# Side-chain substitutions at an antibody–endonuclease interface

The target was a LAGLIDADG homing endonuclease from Enterobacteriaceae: MDTDFWKDFFDCFLNSWLPGIVTFALGILYSSIVEKRKLRQKLKNDLLEIFIPVFNSGNKITFEIAENTYKKMNGTFNTYQRIYPGIFKREAEKRLSELLTEGFIIKGNINKKFFEPDDIEKLIKAL

The starting binder was an antibody Fv: VH: EVQLVESGGGLVQPGGSLRLSCAASGYSLFPNLMHWVRQAPGKGLEWVGYNYALDGKTNYNEKFKGRFTISSDKSKNTAYLQMNSLRAEDTAVYYCSRSEIPYILSYWGQGTLVTVSS VL: DIQMTQSPSSLSASVGDRVTITCRASQAIDNAVAWYQQKPGKAPKLLIYSAKYLKTGVPSRFSGSGSGTDFTLTISSLQPEDFATYYCQEFYSKIDTFGQGTKVEIK

Predicted complex (target, then binder):
């Protein structure tokens, strides 16, 4: 094989193969972005489901509802944080961590911050 | 189910050091607070402190501050109590406890005995 | 720091008796009290938190009451498995303080 073979090979590669390689690499990147968006939507839906009893309770949140909501929030946050590193946006992760650290009980009473509709909506939007 | 197993207790000389471990099994251990509580033979419960594994925040009973250090290893699902400058009055069963509801001690291990004597 | 004083230090009772244990805080602590049961050679077990909320799985014969400084644990009909030492605990600040304990013994 002479130098003309290698020149023809590189010309074919650049004109025929390189566009395909670039398209394949962009396809992998796009698929990764789509999967991460799907996971965030699932996370958002899981969190909304957890707060359904809170929304239905209005201002009459019982200790049973509060405890169950907290346990589900804590479990969901731990699961997603451990299994899918980087799934939480920075602001959402900070808000979740602050709420879970403070807990659902303050001075023996239900922590209103944990169950305030406006704060829950802000958390969901930050996802 | 959540299980907590303490280990590392034993006999140690006054002035010595000892590190206790609390291995957790089950789920939802973190980001919860991990507490250490001790009980001298025939005596009541005495809170030592807590560590919050997610961010490393700690708080201690002032009685032990400077001598005892509470830490955790998130990858091993284990909390630690490092005890230094041990005295005879530190002889006790040491419990770890998980606070599923912060500052309320929901789950307890079976304890590990630390004996400090010459 | 907040001090928790239990009374009595011990009591003797028979199966079926109503048992009342009290705990007094050195300052008002709202509802920030938990109650624990400890049997000899065993770790403590959480019974009640927020003064009156019964933890899931704890028998309904256990109840808690009080607010502010004075708190009560009541066992409505004492059972053989209830002979144990009981502790109150405050969690008003981010520091936990236990009462000295109340031993419930068989008469």
């Amino acid at each position: 094989m002479d130098t003309d073979f290698w020149k023809d090979f590189f010309d074919c590669f650049l004109n025929s193969w390189l566009p395909g390689i670039v398209t394949f690499a962009l396809g992998i990147l796009y698929s990764s972005i789509v999967e991460k968006r799907k996971l965030r939507q699932k996370l958002k839906n899981d969190l909304l489901e957890i707060f359904i009893p809170v929304f239905n309770s209005g201002n009459k949140i019982t200790f049973e509802i509060a405890e169950n909501t907290y346990k589900k929030m804590n479990g969901t946050f731990n699961t997603y944080q451990r299994i899918y590193p980087g799934i939480f946006k920075r602001e959402a992760e900070k808000r979740l961590s602050e709420l879970l650290t403070e807990g659902f009980i303050i001075k023996g009473n239900i922590n209103k911050k944990f169950f305030e509709p406006d704060d829950i909506e802000k958390l969901i939007k930050a996802l | 189910e959540v299980q907590l197993v303490e280990s590392g207790g034993g006999l140690v000389q006054p002035g010595g050091s000892l590190r206790l471990s609390c291995a957790a099994s089950g789920y939802s251990l973190f980001p919860n607070l991990m507490h250490w509580v001790r009980q001298a033979p025939g005596k009541g419960l005495e809170w030592v402190g807590y560590n919050y594994a997610l961010d490393g925040k700690t708080n201690y009973n002032e009685k032990f501050k400077g001598r005892f250090t509470i830490s955790s290893d998130k990858s091993k699902n284990t909390a630690y109590l490092q005890m230094n400058s041990l005295r005879a009055e530190d002889t006790a069963v040491y419990y770890c406890s998980r606070s599923e509801i912060p500052y309320i001690l929901s789950y307890w291990g079976q304890g590990t005995l630390v004996t400090v004597s010459s | 720091d907040i001090q928790m004083t239990q009374s009595p230090s011990s009591l003797s009772a028979s199966v079926g008796d109503r048992v009342t244990i009290t705990c007094r805080a050195s300052q008002a602590i709202d509802n920030a009290v938990a109650w624990y049961q400890q049997k000899p050679g065993k770790a403590p077990k959480l019974l009640i938190y927020s003064a009156k909320y019964l933890k899931t799985g704890v028998p309904s014969r256990f109840s808690g009451s009080g607010s502010g400084t004075d708190f009560t644990l009541t066992i409505s009909s004492l059972q053989p498995e209830d002979f144990a030492t009981y502790y109150c605990q405050e969690f008003y600040s981010k520091i936990d303080t236990f009462g000295q304990g109340t031993k419930v013994e068989i008469k």

All structures and effects described here were computed predictions, not measurements.

## The first heavy-chain loop and the light-chain contacts

When S28→N was introduced in the heavy chain (HC) and Y92→Q in the light chain (LC), predicted binding held about steady. (Each chain is numbered sequentially, and residues without a chain prefix are the target's.) HC S28 had only grazed N78, and the asparagine made no lasting contact. LC Q92 lay against K107 as the tyrosine had. The starting sequence remained the baseline, the best design so far, on which new substitutions were made.

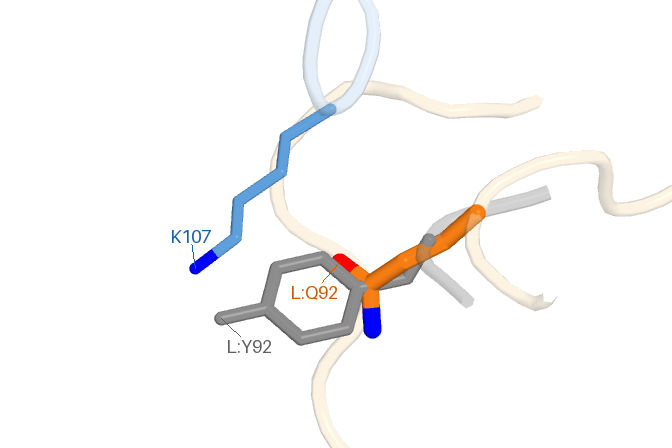
LC Y92→Q beside K107, with the old side chain in gray, the new one in orange and the target in blue. Each close-up shows one of several predicted models, with close polar atoms joined by dashes; some don't hold up in repeat predictions, and the text doesn't count them.

The predicted effect of HC F30→W with LC Y53→W was to weaken binding. In the baseline, the HC F30 backbone hydrogen-bonded to N78, and LC Y53 rested on F63 and E64. The variant could not be placed reliably on the target, so its contacts offered no explanation.

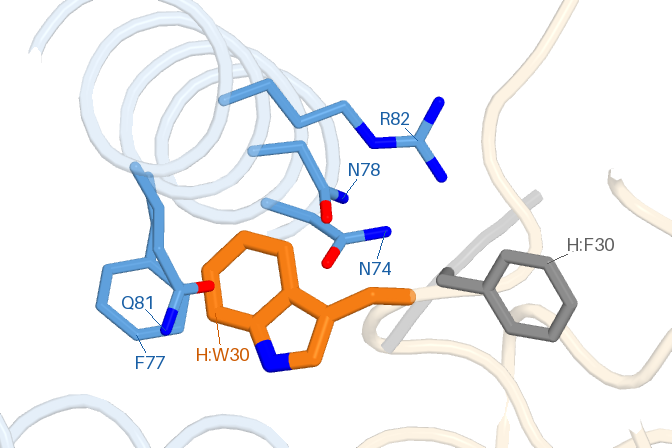
HC F30→W near N78, Q81 and R82, with the variant laid onto the earlier design's pose.

The design with HC P31→T, HC N32→Y and LC Y53→H was a large predicted improvement on the baseline. HC P31 had lain against N74 and L100. Threonine hydrogen-bonded to N74 and N78, added a backbone bond to N74, and packed against F77. Unlike proline, it offers a hydroxyl and a backbone NH, which plausibly suited these helical asparagines. HC Y32 also settled against N74 and N78, whereas HC N32 had only brushed Y70 and N74. LC H53 kept F63 but lost E64. No single substitution could be credited, and all three entered the baseline.

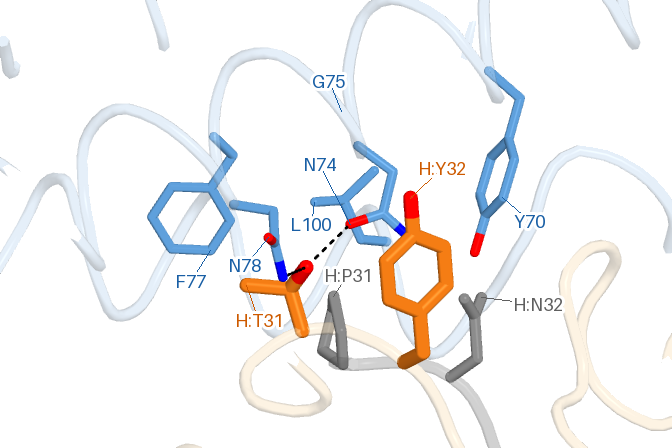
HC P31→T and HC N32→Y beside N74, F77, N78 and L100.

The complex bearing HC E100→L, LC D30→E and LC S50→E was predicted to be far looser than the baseline. HC L100 still touched K71 but could not form the former salt bridge. LC E30 hydrogen-bonded to N109, where aspartate had rested on K107. LC E50 kept F63 but lost serine's bond to the G108 backbone, perhaps because a bulky carboxylate cannot replace a small hydrogen-bond donor. None was retained.

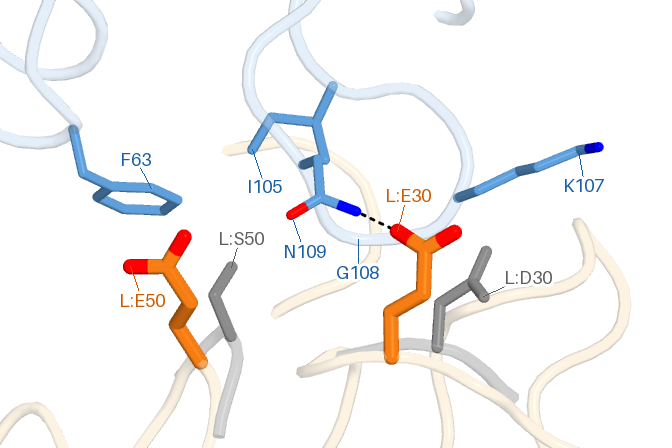
LC S50→E and LC D30→E near F63, K107, G108 and N109.

With HC Y27→F and HC S28→G in place, modelled binding was stronger than for the baseline. HC F27 lightly touched N78 and R82, where tyrosine had made no stable contact. HC G28 gave up packing against R82 but kept the backbone bond to N78. These small shifts did not explain the gain, although glycine may have eased the loop's conformation. Both substitutions were carried forward.

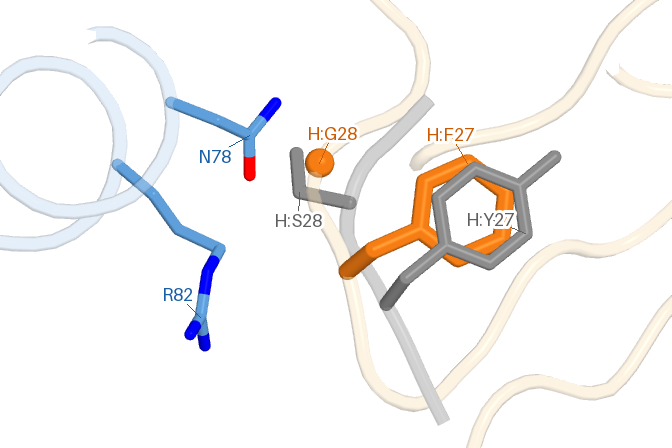
HC S28→G and HC Y27→F beside N78 and R82.

Carrying HC F30→W and LC N31→Y, the binder was impaired in predicted binding and was set aside. HC W30 covered Q81 and R82 as phenylalanine had. LC Y31 retained G108 but lost asparagine's hydrogen bond to N109 and its backbone pairing with K107, suggesting that this target loop preferred a compact polar partner.

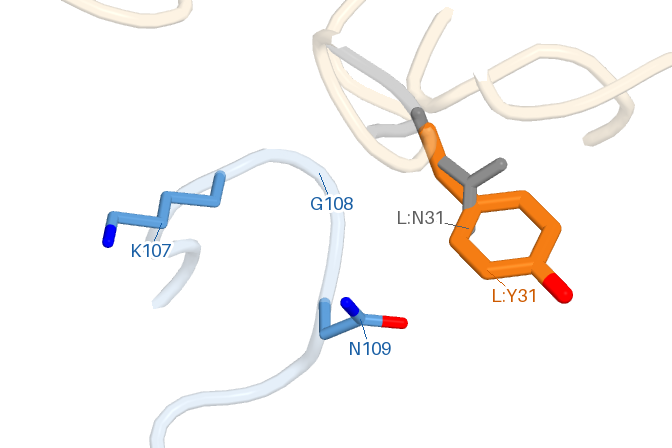
LC N31→Y beside K107, G108 and N109.

When HC G28→S and LC S50→A were introduced, predicted binding loosened, and the baseline stood. The restored HC S28 kept the backbone bond to N78. LC A50 still met F63 but, lacking a hydroxyl, lost the bond to G108 along with its packing there. Either that loss or the removal of glycine could have been responsible.

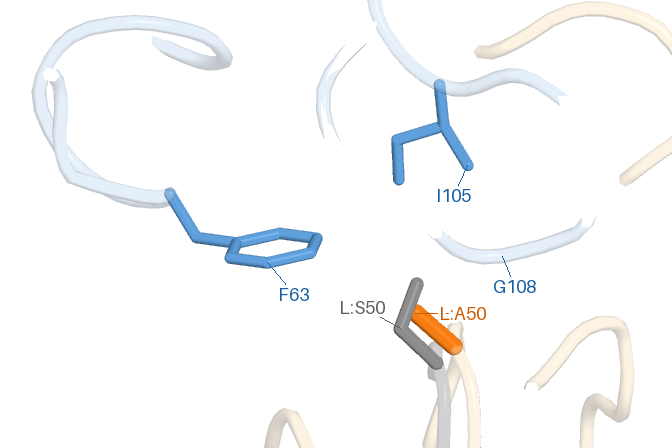
LC S50→A near F63, I105 and G108.

What HC F27→Y and HC F30→W did to computed binding was weaken it. Tyrosine lost the faint contacts with N78 and R82, while tryptophan kept R82 but left Q81. The larger rings apparently gained nothing on this helix, and neither was kept.

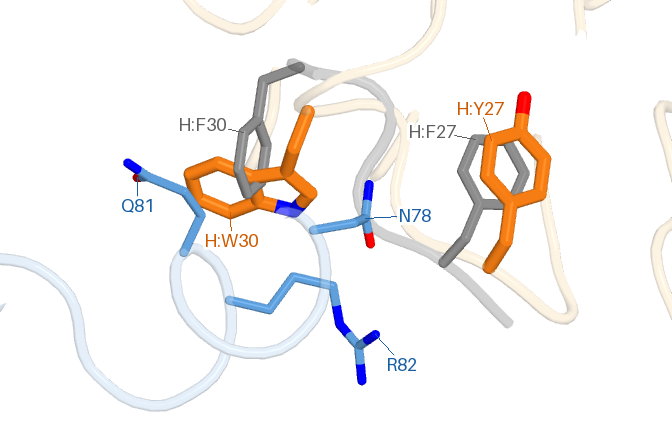
HC F30→W and HC F27→Y beside N78, Q81 and R82.

## The heavy-chain loops and neighbouring light-chain positions

The design with HC P102→V and LC Y49→H was a predicted regression from the baseline. HC P102 had rested on Y70 and G103, whereas valine met T101. At the framework position, LC H49 kept F63 but lost I105 and the hydrogen bond to E67, possibly because histidine has a shorter reach. The bond from LC S50 to G108 also disappeared.

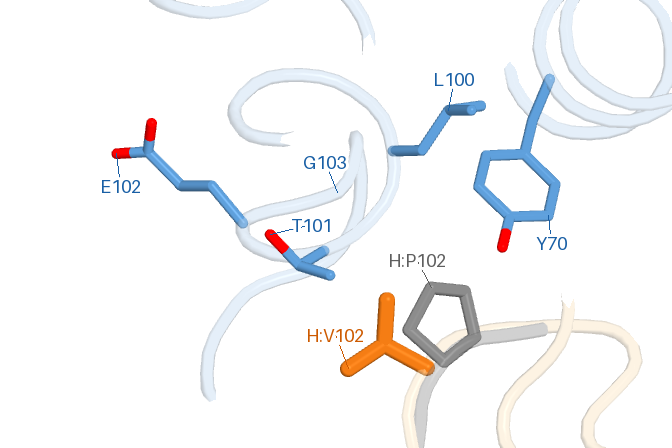
HC P102→V near Y70, T101 and G103.

The complex bearing HC F27→Q and HC K57→L was expected to be looser than the baseline. HC Q27 grazed G75 and N78 instead of N78 and R82, and neither residue at HC 57 engaged the target consistently. Although HC L54 lost contact with E93, the cause remained unclear.

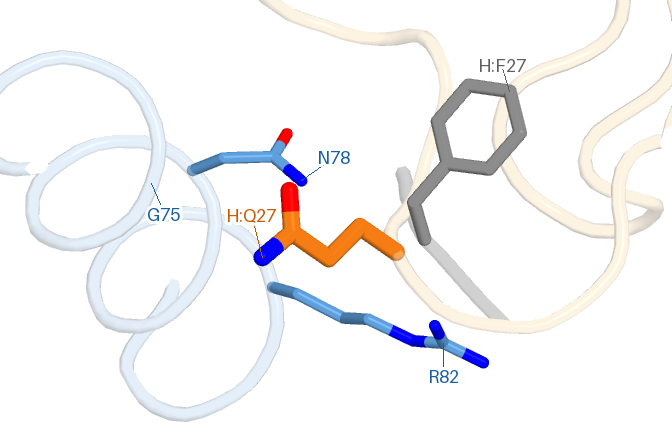
HC F27→Q near G75, N78 and R82.

With HC F30→S, HC Y52→T and LC K94→E in place, predicted binding was far weaker than for the baseline. HC S30 traded packing against Q81 and R82 for hydrogen bonds to N78 and Q81. HC T52 scarcely reached T101, where tyrosine had covered both S97 and T101. The charge reversal at LC 94 removed a salt bridge to E102. The new polar bonds apparently could not offset these losses.

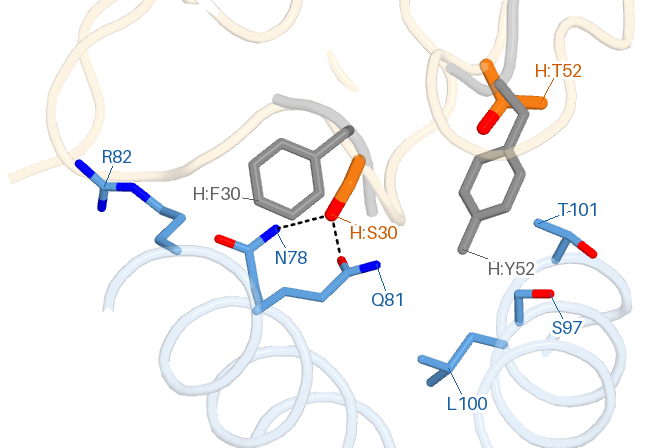
HC F30→S and HC Y52→T near N78, Q81, R82, S97 and T101.

Carrying HC E100→D and HC S106→D, the binder was improved in predicted binding. The shorter HC D100 lost the salt bridge to K71 and only skimmed Y70 and K71. HC D106 just reached K71, where serine had made no regular contact. Elsewhere, HC L54 gained packing against L100 and T101, and HC D55 against T101. Diffuse negative charge near K71, or closer seating of the second heavy-chain loop, might have accounted for the gain. Both aspartates joined the baseline.

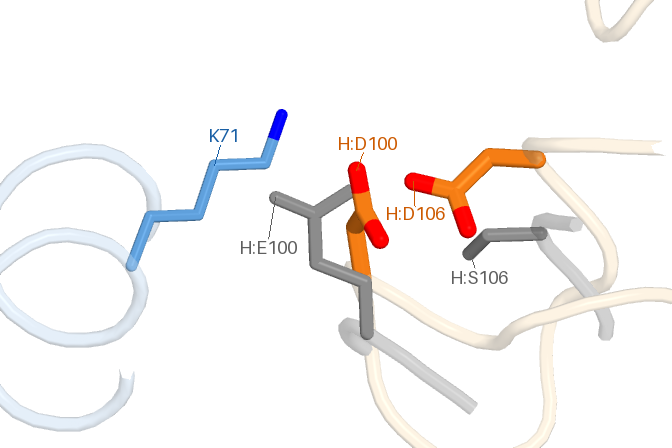
HC E100→D and HC S106→D beside K71.

When HC F27→P, HC T31→I and LC Y92→F were introduced, modelled binding became far looser. Isoleucine, branched like threonine but without its hydroxyl, lost the contacts with N74, F77 and N78. HC P27 no longer brushed the helix, and HC G28 lost its bond to N78. Because LC F92 still lay against K107, disengagement of the heavy-chain loop seemed the likelier cause.

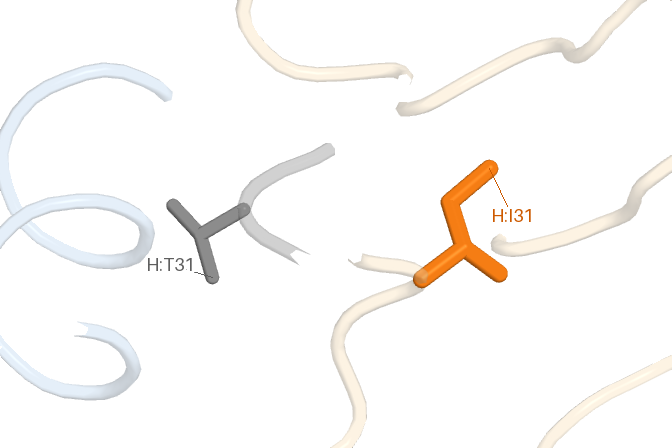
HC T31→I, with the old binder laid onto the new pose and no target residue close enough to be drawn.

The predicted effect of HC T31→S, HC Y52→T and LC Y49→F was to weaken binding greatly. HC S31 preserved threonine's hydrogen bonds but not its packing against F77 and N78, suggesting a role for the methyl group. HC T52 lost T101. LC F49 stayed on F63 and E67 but lost F104, I105 and the hydroxyl's bond to E67. The individual costs could not be separated.

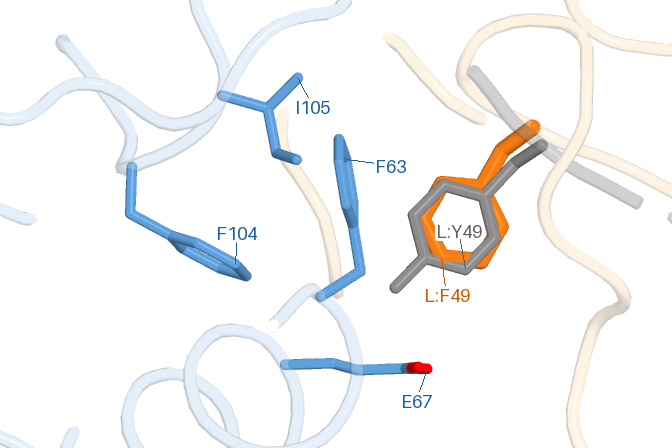
LC Y49→F among F63, E67, F104 and I105.

## The target surface around S97 and T101

The design with HC F30→W and HC L33→F was a predicted step back from the baseline. HC W30 lay on R82 rather than N78 and Q81. HC F33 reached T101, which leucine had not, but HC L54 and HC D55 lost their contacts there. The added ring may have displaced these neighbours.

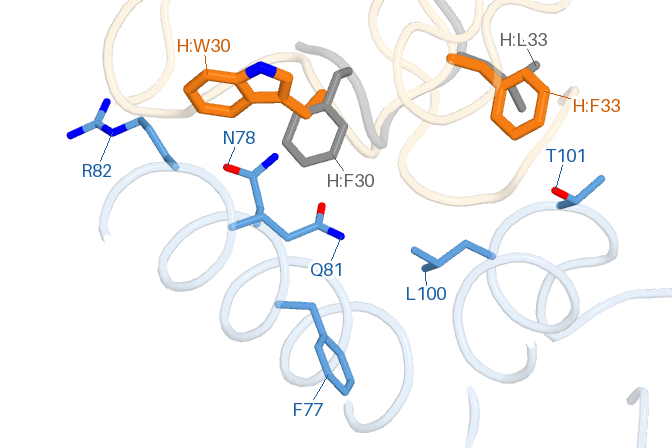
HC F30→W and HC L33→F near N78, Q81, R82 and T101.

The complex bearing HC L54→S and LC Y92→W was computed to be far looser than the baseline. HC L54 had nestled among F77, S97, L100 and T101, while serine offered only a hydrogen bond to S97. LC W92 maintained the K107 contact, so lost hydrophobic packing was the more plausible explanation.

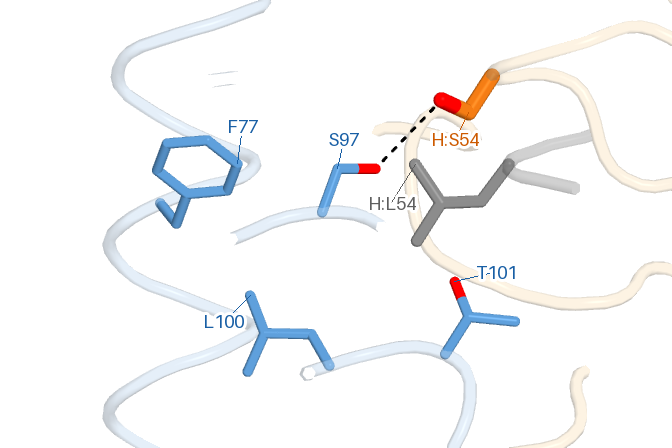
HC L54→S among F77, S97, L100 and T101.

With HC Y52→F, HC D55→L and LC K55→R in place, predicted binding was far weaker than for the baseline. HC F52 kept T101, but HC L55 met S97 instead of T101, and HC L54 lost L100 and T101. LC R55 lacked lysine's salt bridge to E67 yet stayed near the like-charged K71, probably leaving that repulsion uncompensated. The baseline was unchanged.

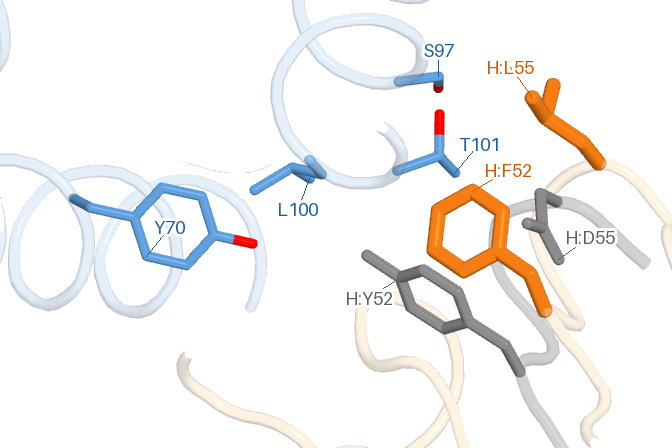
HC Y52→F and HC D55→L near Y70, S97, L100 and T101.

## The interface as a whole

The best design combined HC Y27→F, HC S28→G, HC P31→T, HC N32→Y, HC E100→D, HC S106→D and LC Y53→H. It was predicted to bind far better than the starting Fv, with moderate confidence in its interface.

Its sequence was: VH: EVQLVESGGGLVQPGGSLRLSCAASGFGLFTYLMHWVRQAPGKGLEWVGYNYALDGKTNYNEKFKGRFTISSDKSKNTAYLQMNSLRAEDTAVYYCSRSDIPYILDYWGQGTLVTVSS VL: DIQMTQSPSSLSASVGDRVTITCRASQAIDNAVAWYQQKPGKAPKLLIYSAKHLKTGVPSRFSGSGSGTDFTLTISSLQPEDFATYYCQEFYSKIDTFGQGTKVEIK

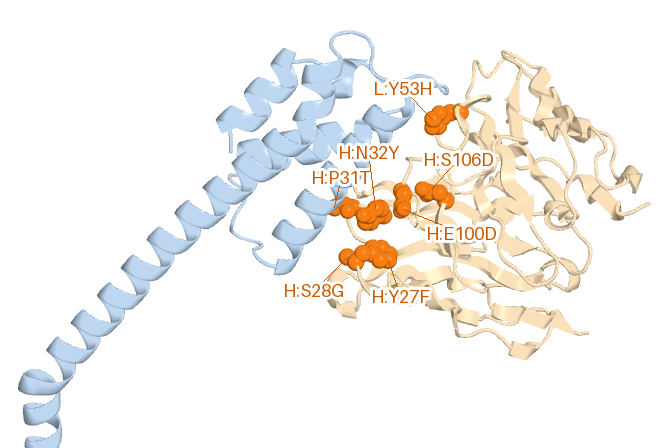
The final complex, with the target in pale blue, the binder in pale orange and side chains that differ from the start as orange spheres.

Because substitutions were made in groups, the preferences at individual positions remained inferences. Against N74, F77 and N78, the predictions favored threonine at HC 31, which both hydrogen-bonded and packed, supported by glycine at HC 28, phenylalanines at HC 27 and HC 30, and tyrosine at HC 32. Around L100 and T101 they favored hydrophobic HC L54 and aromatic HC Y52, and near K71, short acidic residues at HC 100 and HC 106. In the light chain, they favored compact polar LC N31 and LC S50 against the K107–N109 loop, with the hydroxyl of LC Y49 and the charge of LC K55 directed at E67.

The predictions disfavored every design with tryptophan at HC 30. They also argued against shrinking HC Y52 or HC L54, and against removing the hydrogen-bonding groups of HC T31, LC Y49 or LC S50.